The starting design is an antibody Fv directed at the clostridial RNA-binding protein KhpA. Every structure and binding effect described here is a computed prediction, not a measurement.

Target: MKELLKTVVKPLLHHPEELQIEESREGKKIKLEVKVDPDDMGRIIGKGGKRANAIRSVMKAKGTIDGVRIIVDIVE

Starting design: VH: EVQLVQSGAEVKKPGESLKISCKGSGYTFIYFWMGWVRQMPGKGLEWMGIISPADSDTRYSPSFQGQVTISADKSITTAYLQWSSLKASDTAMYYCARGLEIGDPSAFGLWGQGTLVTVSS VL: DIVMTQTPLSSPVTLGQPASISCRSSQSLVGPNGDNYLSWLQQRPGQPPRLLIYEASYRASGVPDRFSGSGAGTDFTLKISRVEAEDVGVYYCMQRHQLPFTFGGGTKVEIK

Here is the predicted structure of the unmutated complex.
Amino acid sequence: MKELLKTVVKPLLHHPEELQIEESREGKKIKLEVKVDPDDMGRIIGKGGKRANAIRSVMKAKGTIDGVRIIVDIVE
Amino acid sequence: EVQLVQSGAEVKKPGESLKISCKGSGYTFIYFWMGWVRQMPGKGLEWMGIISPADSDTRYSPSFQGQVTISADKSITTAYLQWSSLKASDTAMYYCARGLEIGDPSAFGLWGQGTLVTVSS
Amino acid sequence: DIVMTQTPLSSPVTLGQPASISCRSSQSLVGPNGDNYLSWLQQRPGQPPRLLIYEASYRASGVPDRFSGSGAGTDFTLKISRVEAEDVGVYYCMQRHQLPFTFGGGTKVEIK
């Protein structure tokens, strides 16, 4: 899950070296906390939140295939 | 701590203007949609609309389109609900509510304490 | 507009007994990724609403595990496994599948 999220997010970033993804698991629930350079937050969110929600949708779809619940939490 | 603090109760007469506020603190204001919800006395909840403070993208319920103005001032992390001419039927409790997740326009995960607006002659 | 219908309108319950609240939507609430865009809110007397359940079945942070949500498509249920005095209030379902967002009419839970 972490590597798929990294693959989806990195092309959007001006500072991909600052990308941090922390994975935590509680049963079948996987939480991926995403932290980027502050200058990249606007790009990862997108107008009206469209890009952030597209990223969440891709990860949730993969989670459904793998029988787990994925939460993508974009944090400051 | 993350919180939404609304302006105080208002007592107004029909025809007067009013602007009530909702100040967000403890989080980055421009990352979250802010919504407004009406609750008339003894009644249920009614969605009025939402705004993205980053670019002022605003969406209204058809029932409130043209009746109110939703706005935000990102420099003071404050959202507003505004009437140009109040009616007695505007008497209600008004809540602001923030989205649960960054960029998500829909989930109301955090609520203000409410602002009671009373409009009577 | 998606119409949200809640039943019952009032649910008097003996302390420690279960409560069950139904919400039915006029259209499917299933989003493109298979999630059900339904939330449950609690409003205690004199207080603002509080998020209990989102996406039909996920408890919000700080919500006790006696609250559970289930259902899909157009039929959804909120259950309280053992009602406590602090659970008194009005419960609303809300759809976030499409604009305008709409609420059910509410279900009052009270201790008899």

Residues are numbered sequentially along the heavy chain (HC) and light chain (LC). HC Y31, W33 and I102 cover a largely nonpolar target surface formed by M41, I45, G48 and I74. Around it, HC T28, E101 and G103 make polar contacts with target E76, R56 and N53, respectively. LC N33, D35 and E55 gather around target K60, and LC Y58 rests against target R69.

## Round 1: HC T28Y

HC T28Y replaces a CDR-H1 threonine that hydrogen-bonds to target E76 through both backbone and side chain. With this replacement, predicted affinity for the target falls. The variant cannot be placed reliably on the target, so its contacts are unknown. A bulky tyrosine probably cannot reproduce threonine's short-range hydrogen bonding.

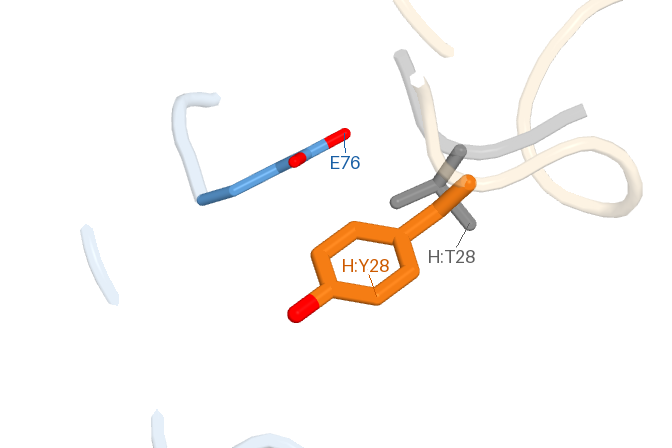
HC T28Y is shown beside target E76, with the old side chain gray, the new one orange and the target blue. These views use one predicted model apiece and draw its polar contacts as dashes; the discussion ignores those that don't recur across predictions.

## Round 2: HC I102G

HC I102G removes a CDR-H3 side chain lying against target I45 and I74, at a position whose backbone hydrogen-bonds to target R56. The replacement weakens predicted binding. No trustworthy pose emerges, but glycine presumably leaves the nonpolar surface uncovered and loosens the loop.

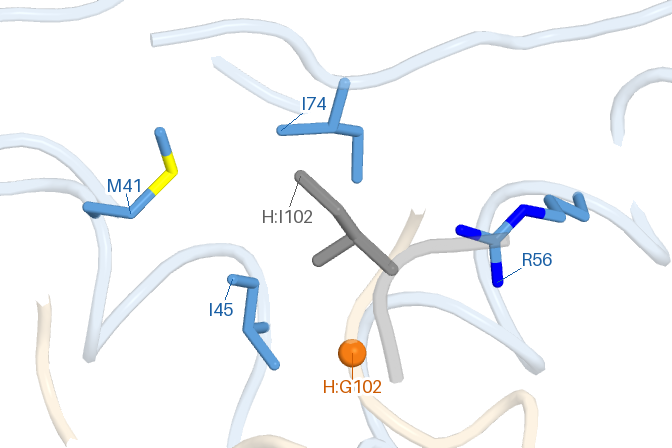
HC I102G is shown with target M41, I45, R56 and I74.

## Round 3: HC I102D

HC I102D puts an acid in place of the same isoleucine, next to target I45 and I74. The mutant is expected to bind less avidly than the running best. Its placement is again uncertain. Burying a carboxylate against nonpolar side chains is a plausible cost.

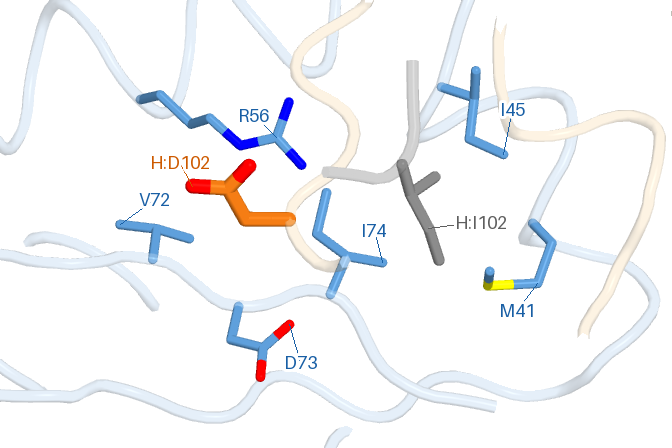
HC I102D is laid onto the earlier design's pose, near target I45, R56, D73 and I74.

## Round 4: LC Y58F

LC Y58F takes the hydroxyl off a CDR-L2 ring that touches target R69. For predicted binding, this is highly beneficial, and the variant becomes the running best.

The phenylalanine lies against target K29, R69 and I71. Nearby, LC Y54 gains contact with target I71, and LC E55 forms a backbone hydrogen bond to target R69. HC E101 loses its packing against target R56 and sits close to the like charge of target D73. Without a hydroxyl to keep hydrated, the ring probably settles more easily against the hydrocarbon portions of the target's strand side chains.

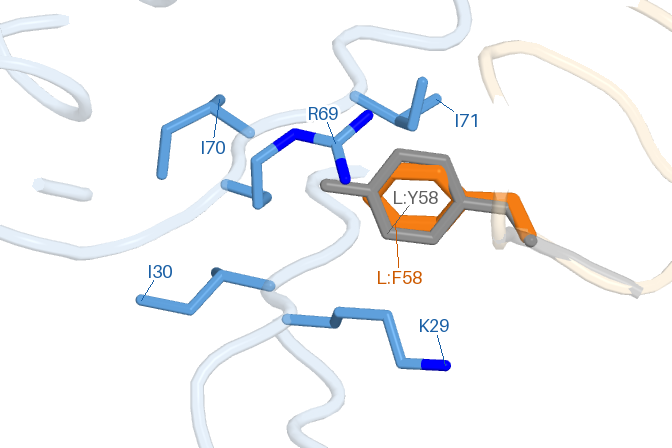
LC Y58F is shown with target K29, R69 and I71, the old binder laid onto the new pose.

## Round 5: HC D104P

HC D104P replaces a CDR-H3 aspartate that only grazes target N53 and R56. Edited this way, the binder is predicted to bind less strongly. Proline contacts target G49 and N53, and HC I102 reaches target M41. However, the hydrogen bonds from HC W33 to target G48 and from HC G103 to target N53 disappear, as does the salt bridge from HC E101 to target R56. Proline's rigid backbone may pull the loop out of alignment.

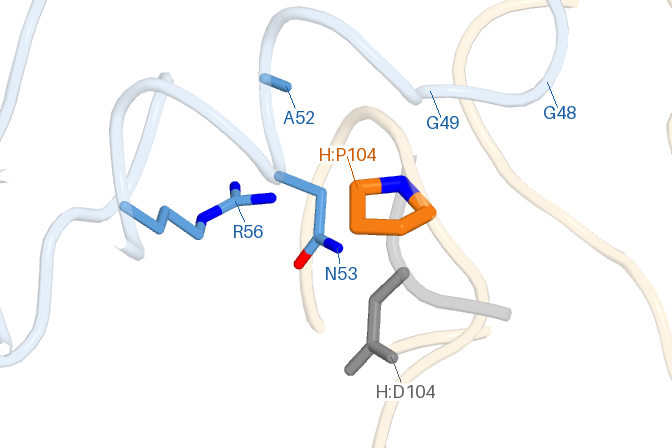
HC D104P is shown with target G48, G49, N53 and R56.

## Round 6: LC E55H

LC E55H replaces a CDR-L2 glutamate that forms a salt bridge with target K60 and also contacts target R69 and I71. Computed affinity falls with this change. Histidine keeps the backbone hydrogen bond to R69 and the packing against I71, but loses the bridge. HC E101 also loses its bridge to target R56. A mostly neutral histidine is likely a poor partner for the lysine.

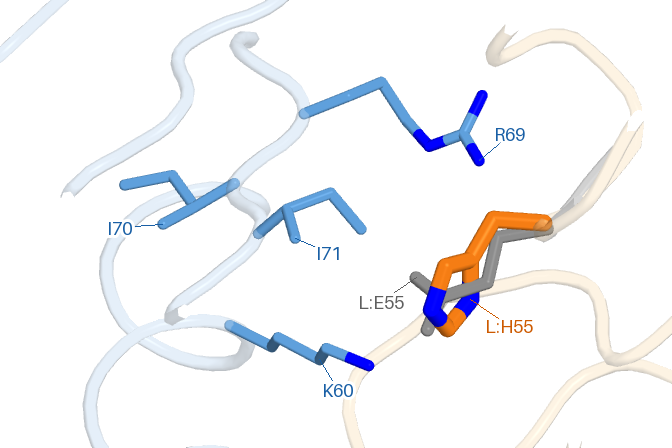
LC E55H is shown with target K60, R69 and I71.

## Round 7: HC E101Q

HC E101Q neutralizes a CDR-H3 glutamate that pairs with target R56 but lies near the acidic target D73. The replacement improves predicted binding and joins LC Y58F in the running best. Glutamine gives up the salt bridge and rests against D73. Relief from repulsion apparently outweighs the lost attraction.

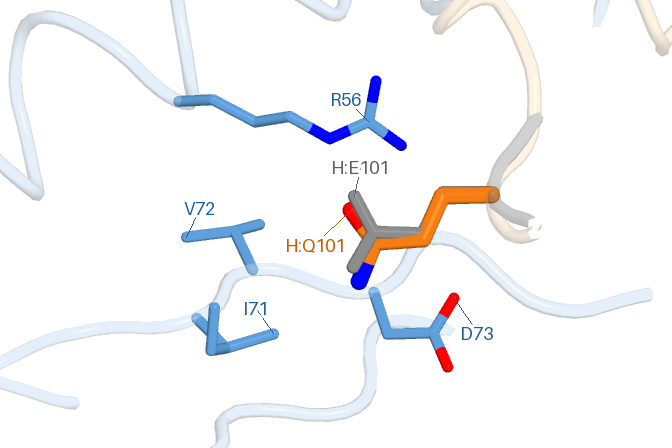
HC E101Q is shown with target R56, V72 and D73.

## Round 8: HC I102Q

HC I102Q introduces a longer, polar side chain where isoleucine touches target I45 and makes a backbone hydrogen bond to target R56. This mutant is predicted to bind less avidly than the running best.

Glutamine keeps those contacts and adds hydrogen bonds to target R56 and the backbone of target I74. Meanwhile, HC Q101 shifts from target D73 to R56 and V72, and HC W33 loses its hold on target G48. Accommodating the longer side chain seems to disturb neighboring contacts.

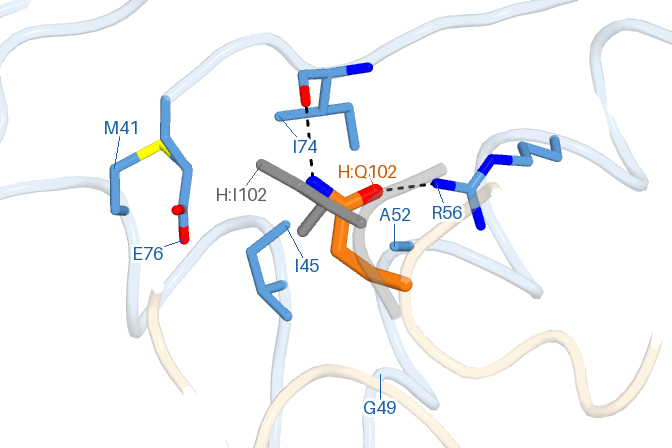
HC I102Q is shown with target I45, R56 and I74.

## Round 9: HC F32Y

HC F32Y adds a hydroxyl to a CDR-H1 ring that just brushes target E76. For predicted binding, the replacement is about neutral, and it is not kept. Tyrosine remains equally peripheral, which may explain the result, although HC Q101 loses its contact with target D73.

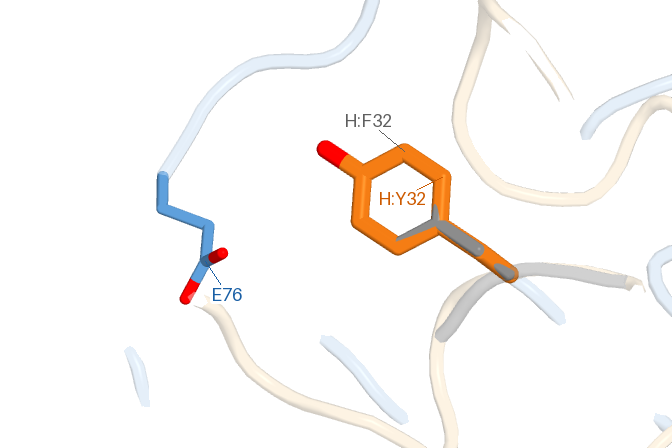
HC F32Y is shown with target E76.

## Round 10: HC I102T

HC I102T puts a smaller, polar residue in place of the isoleucine contacting target I45 and R56. So edited, the binder is expected to bind about as strongly, and the running best keeps isoleucine.

Threonine preserves those contacts and adds the same hydrogen bonds as glutamine, to target R56 and the I74 backbone, without dislodging its neighbors. Unlike glycine, aspartate and glutamine, it shares isoleucine's beta-branching, which suggests that a compact, branched, uncharged side chain suits this site.

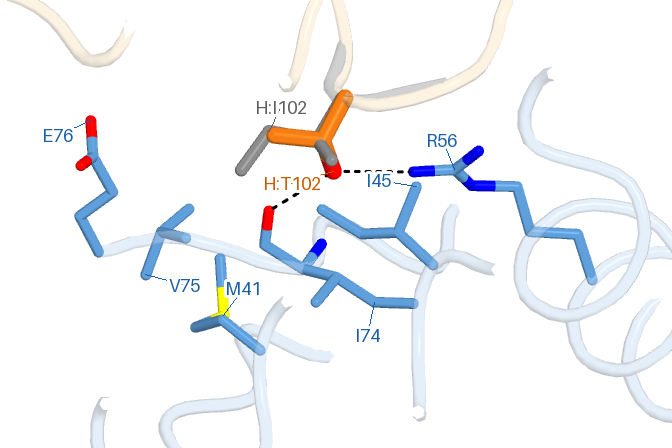
HC I102T is shown with target M41, I45, R56 and I74.

## Round 11: LC R59N

LC R59N replaces a CDR-L2 arginine that forms a salt bridge with target E26. Modelled affinity holds roughly steady, and the running best is unchanged. Asparagine makes no lasting target contact, and LC E55 slips off target I71. The bridge may be exposed to water and therefore worth little.

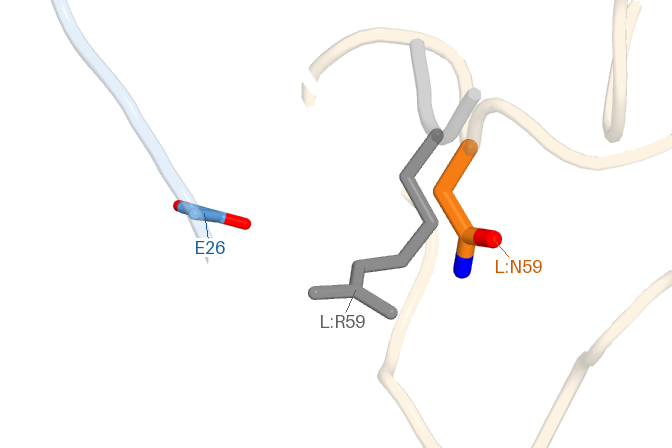
LC R59N is shown with target E26.

## Round 12: LC D35T

LC D35T replaces a CDR-L1 aspartate that lies against target K60 and forms salt bridges with it and target R69. The replacement improves computed binding and is carried into the running best. Threonine scarcely reaches K60, while LC F58 gains contact with target K31. The contacts do not fully explain the gain, though the aspartate may cost more to dehydrate than its bridges repay.

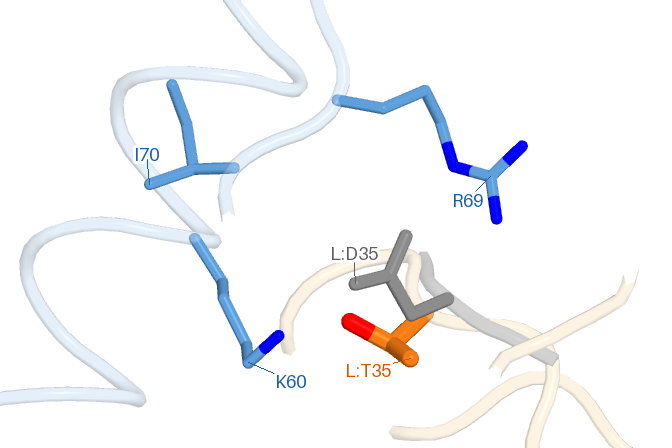
LC D35T is shown with target K60, R69 and I70.

## Round 13: HC A107L

HC A107L enlarges a CDR-H3 alanine that has no stable contact with the target. The mutant is expected to bind much as the running best does, and is not kept. Leucine finds no steady partner either, so the position probably lies outside the interface.

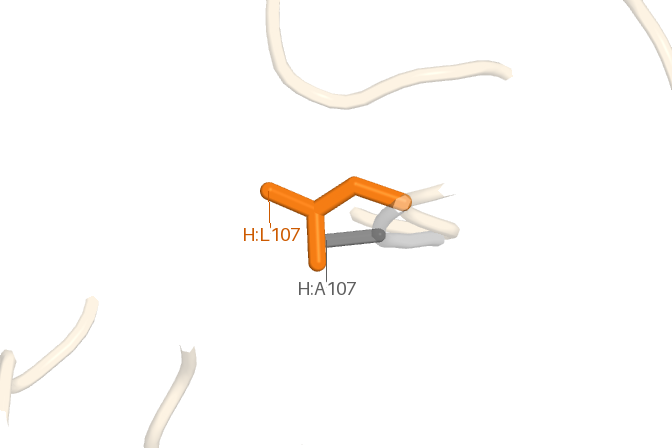
HC A107L is shown with no target residue near enough to draw.

## Round 14: HC Y31D

HC Y31D replaces a CDR-H1 tyrosine that spans target M41, I45 and E76. For predicted binding this is detrimental, so tyrosine stays. Aspartate still touches I45, but loses M41 and brings a negative charge close to E76. Reduced packing and repulsion probably both contribute.

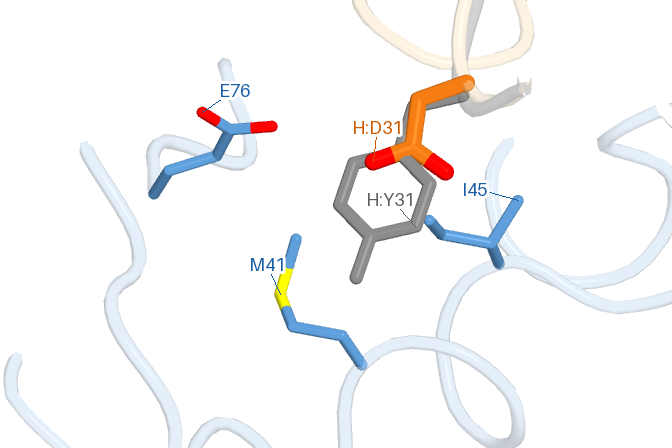
HC Y31D is shown with target M41, I45 and E76.

## Round 15: HC Y31F

HC Y31F removes only the hydroxyl from the tyrosine covering target M41, I45 and E76. With this replacement, the binder is predicted to bind about as strongly, and the running best stands. Phenylalanine retains all those contacts. Together with the aspartate result, this suggests that the ring does the work.

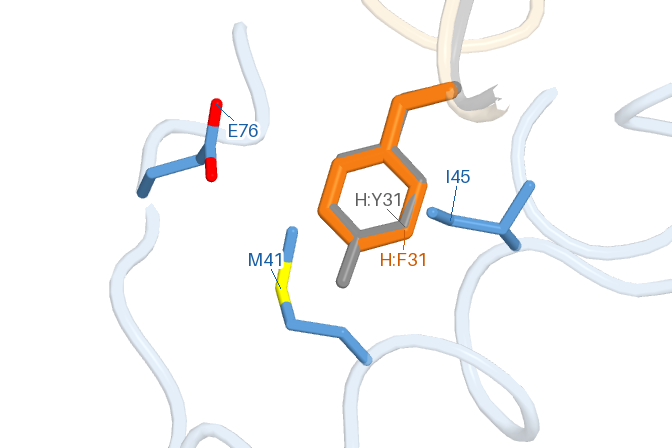
HC Y31F is shown with target M41, I45 and E76.

## The best design and what the target wants

The best design overall carries HC E101Q, LC D35T and LC Y58F. It is predicted to bind far better than the starting design, and its interface is modelled with confidence.

Final design: VH: EVQLVQSGAEVKKPGESLKISCKGSGYTFIYFWMGWVRQMPGKGLEWMGIISPADSDTRYSPSFQGQVTISADKSITTAYLQWSSLKASDTAMYYCARGLQIGDPSAFGLWGQGTLVTVSS VL: DIVMTQTPLSSPVTLGQPASISCRSSQSLVGPNGTNYLSWLQQRPGQPPRLLIYEASFRASGVPDRFSGSGAGTDFTLKISRVEAEDVGVYYCMQRHQLPFTFGGGTKVEIK

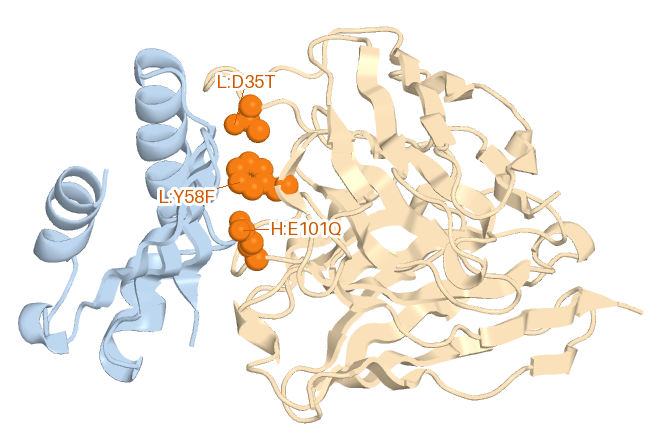
The whole final complex is shown with the target pale blue, the binder pale orange and the side chains that differ from the start as orange spheres.

The predictions favor nonpolar packing from both chains. LC 58 does much better with phenylalanine than tyrosine against the target's strands, where it touches K29, K31, R69 and I71. Over target I45, the preference is for an aromatic ring at HC 31 and for isoleucine or threonine at HC 102.

Among polar positions, the predictions favor threonine at HC 28 beside target E76 and glutamate at LC 55 opposite target K60. Neutral glutamine at HC 101 and threonine at LC 35 are preferred to the original acids, even at the expense of salt bridges. HC 32, HC 107 and LC 59 tolerate the replacements tried.

The predictions argue against acids near target D73 and E76, tyrosine at HC 28, histidine at LC 55, proline at HC 104, and glycine, aspartate or glutamine at HC 102.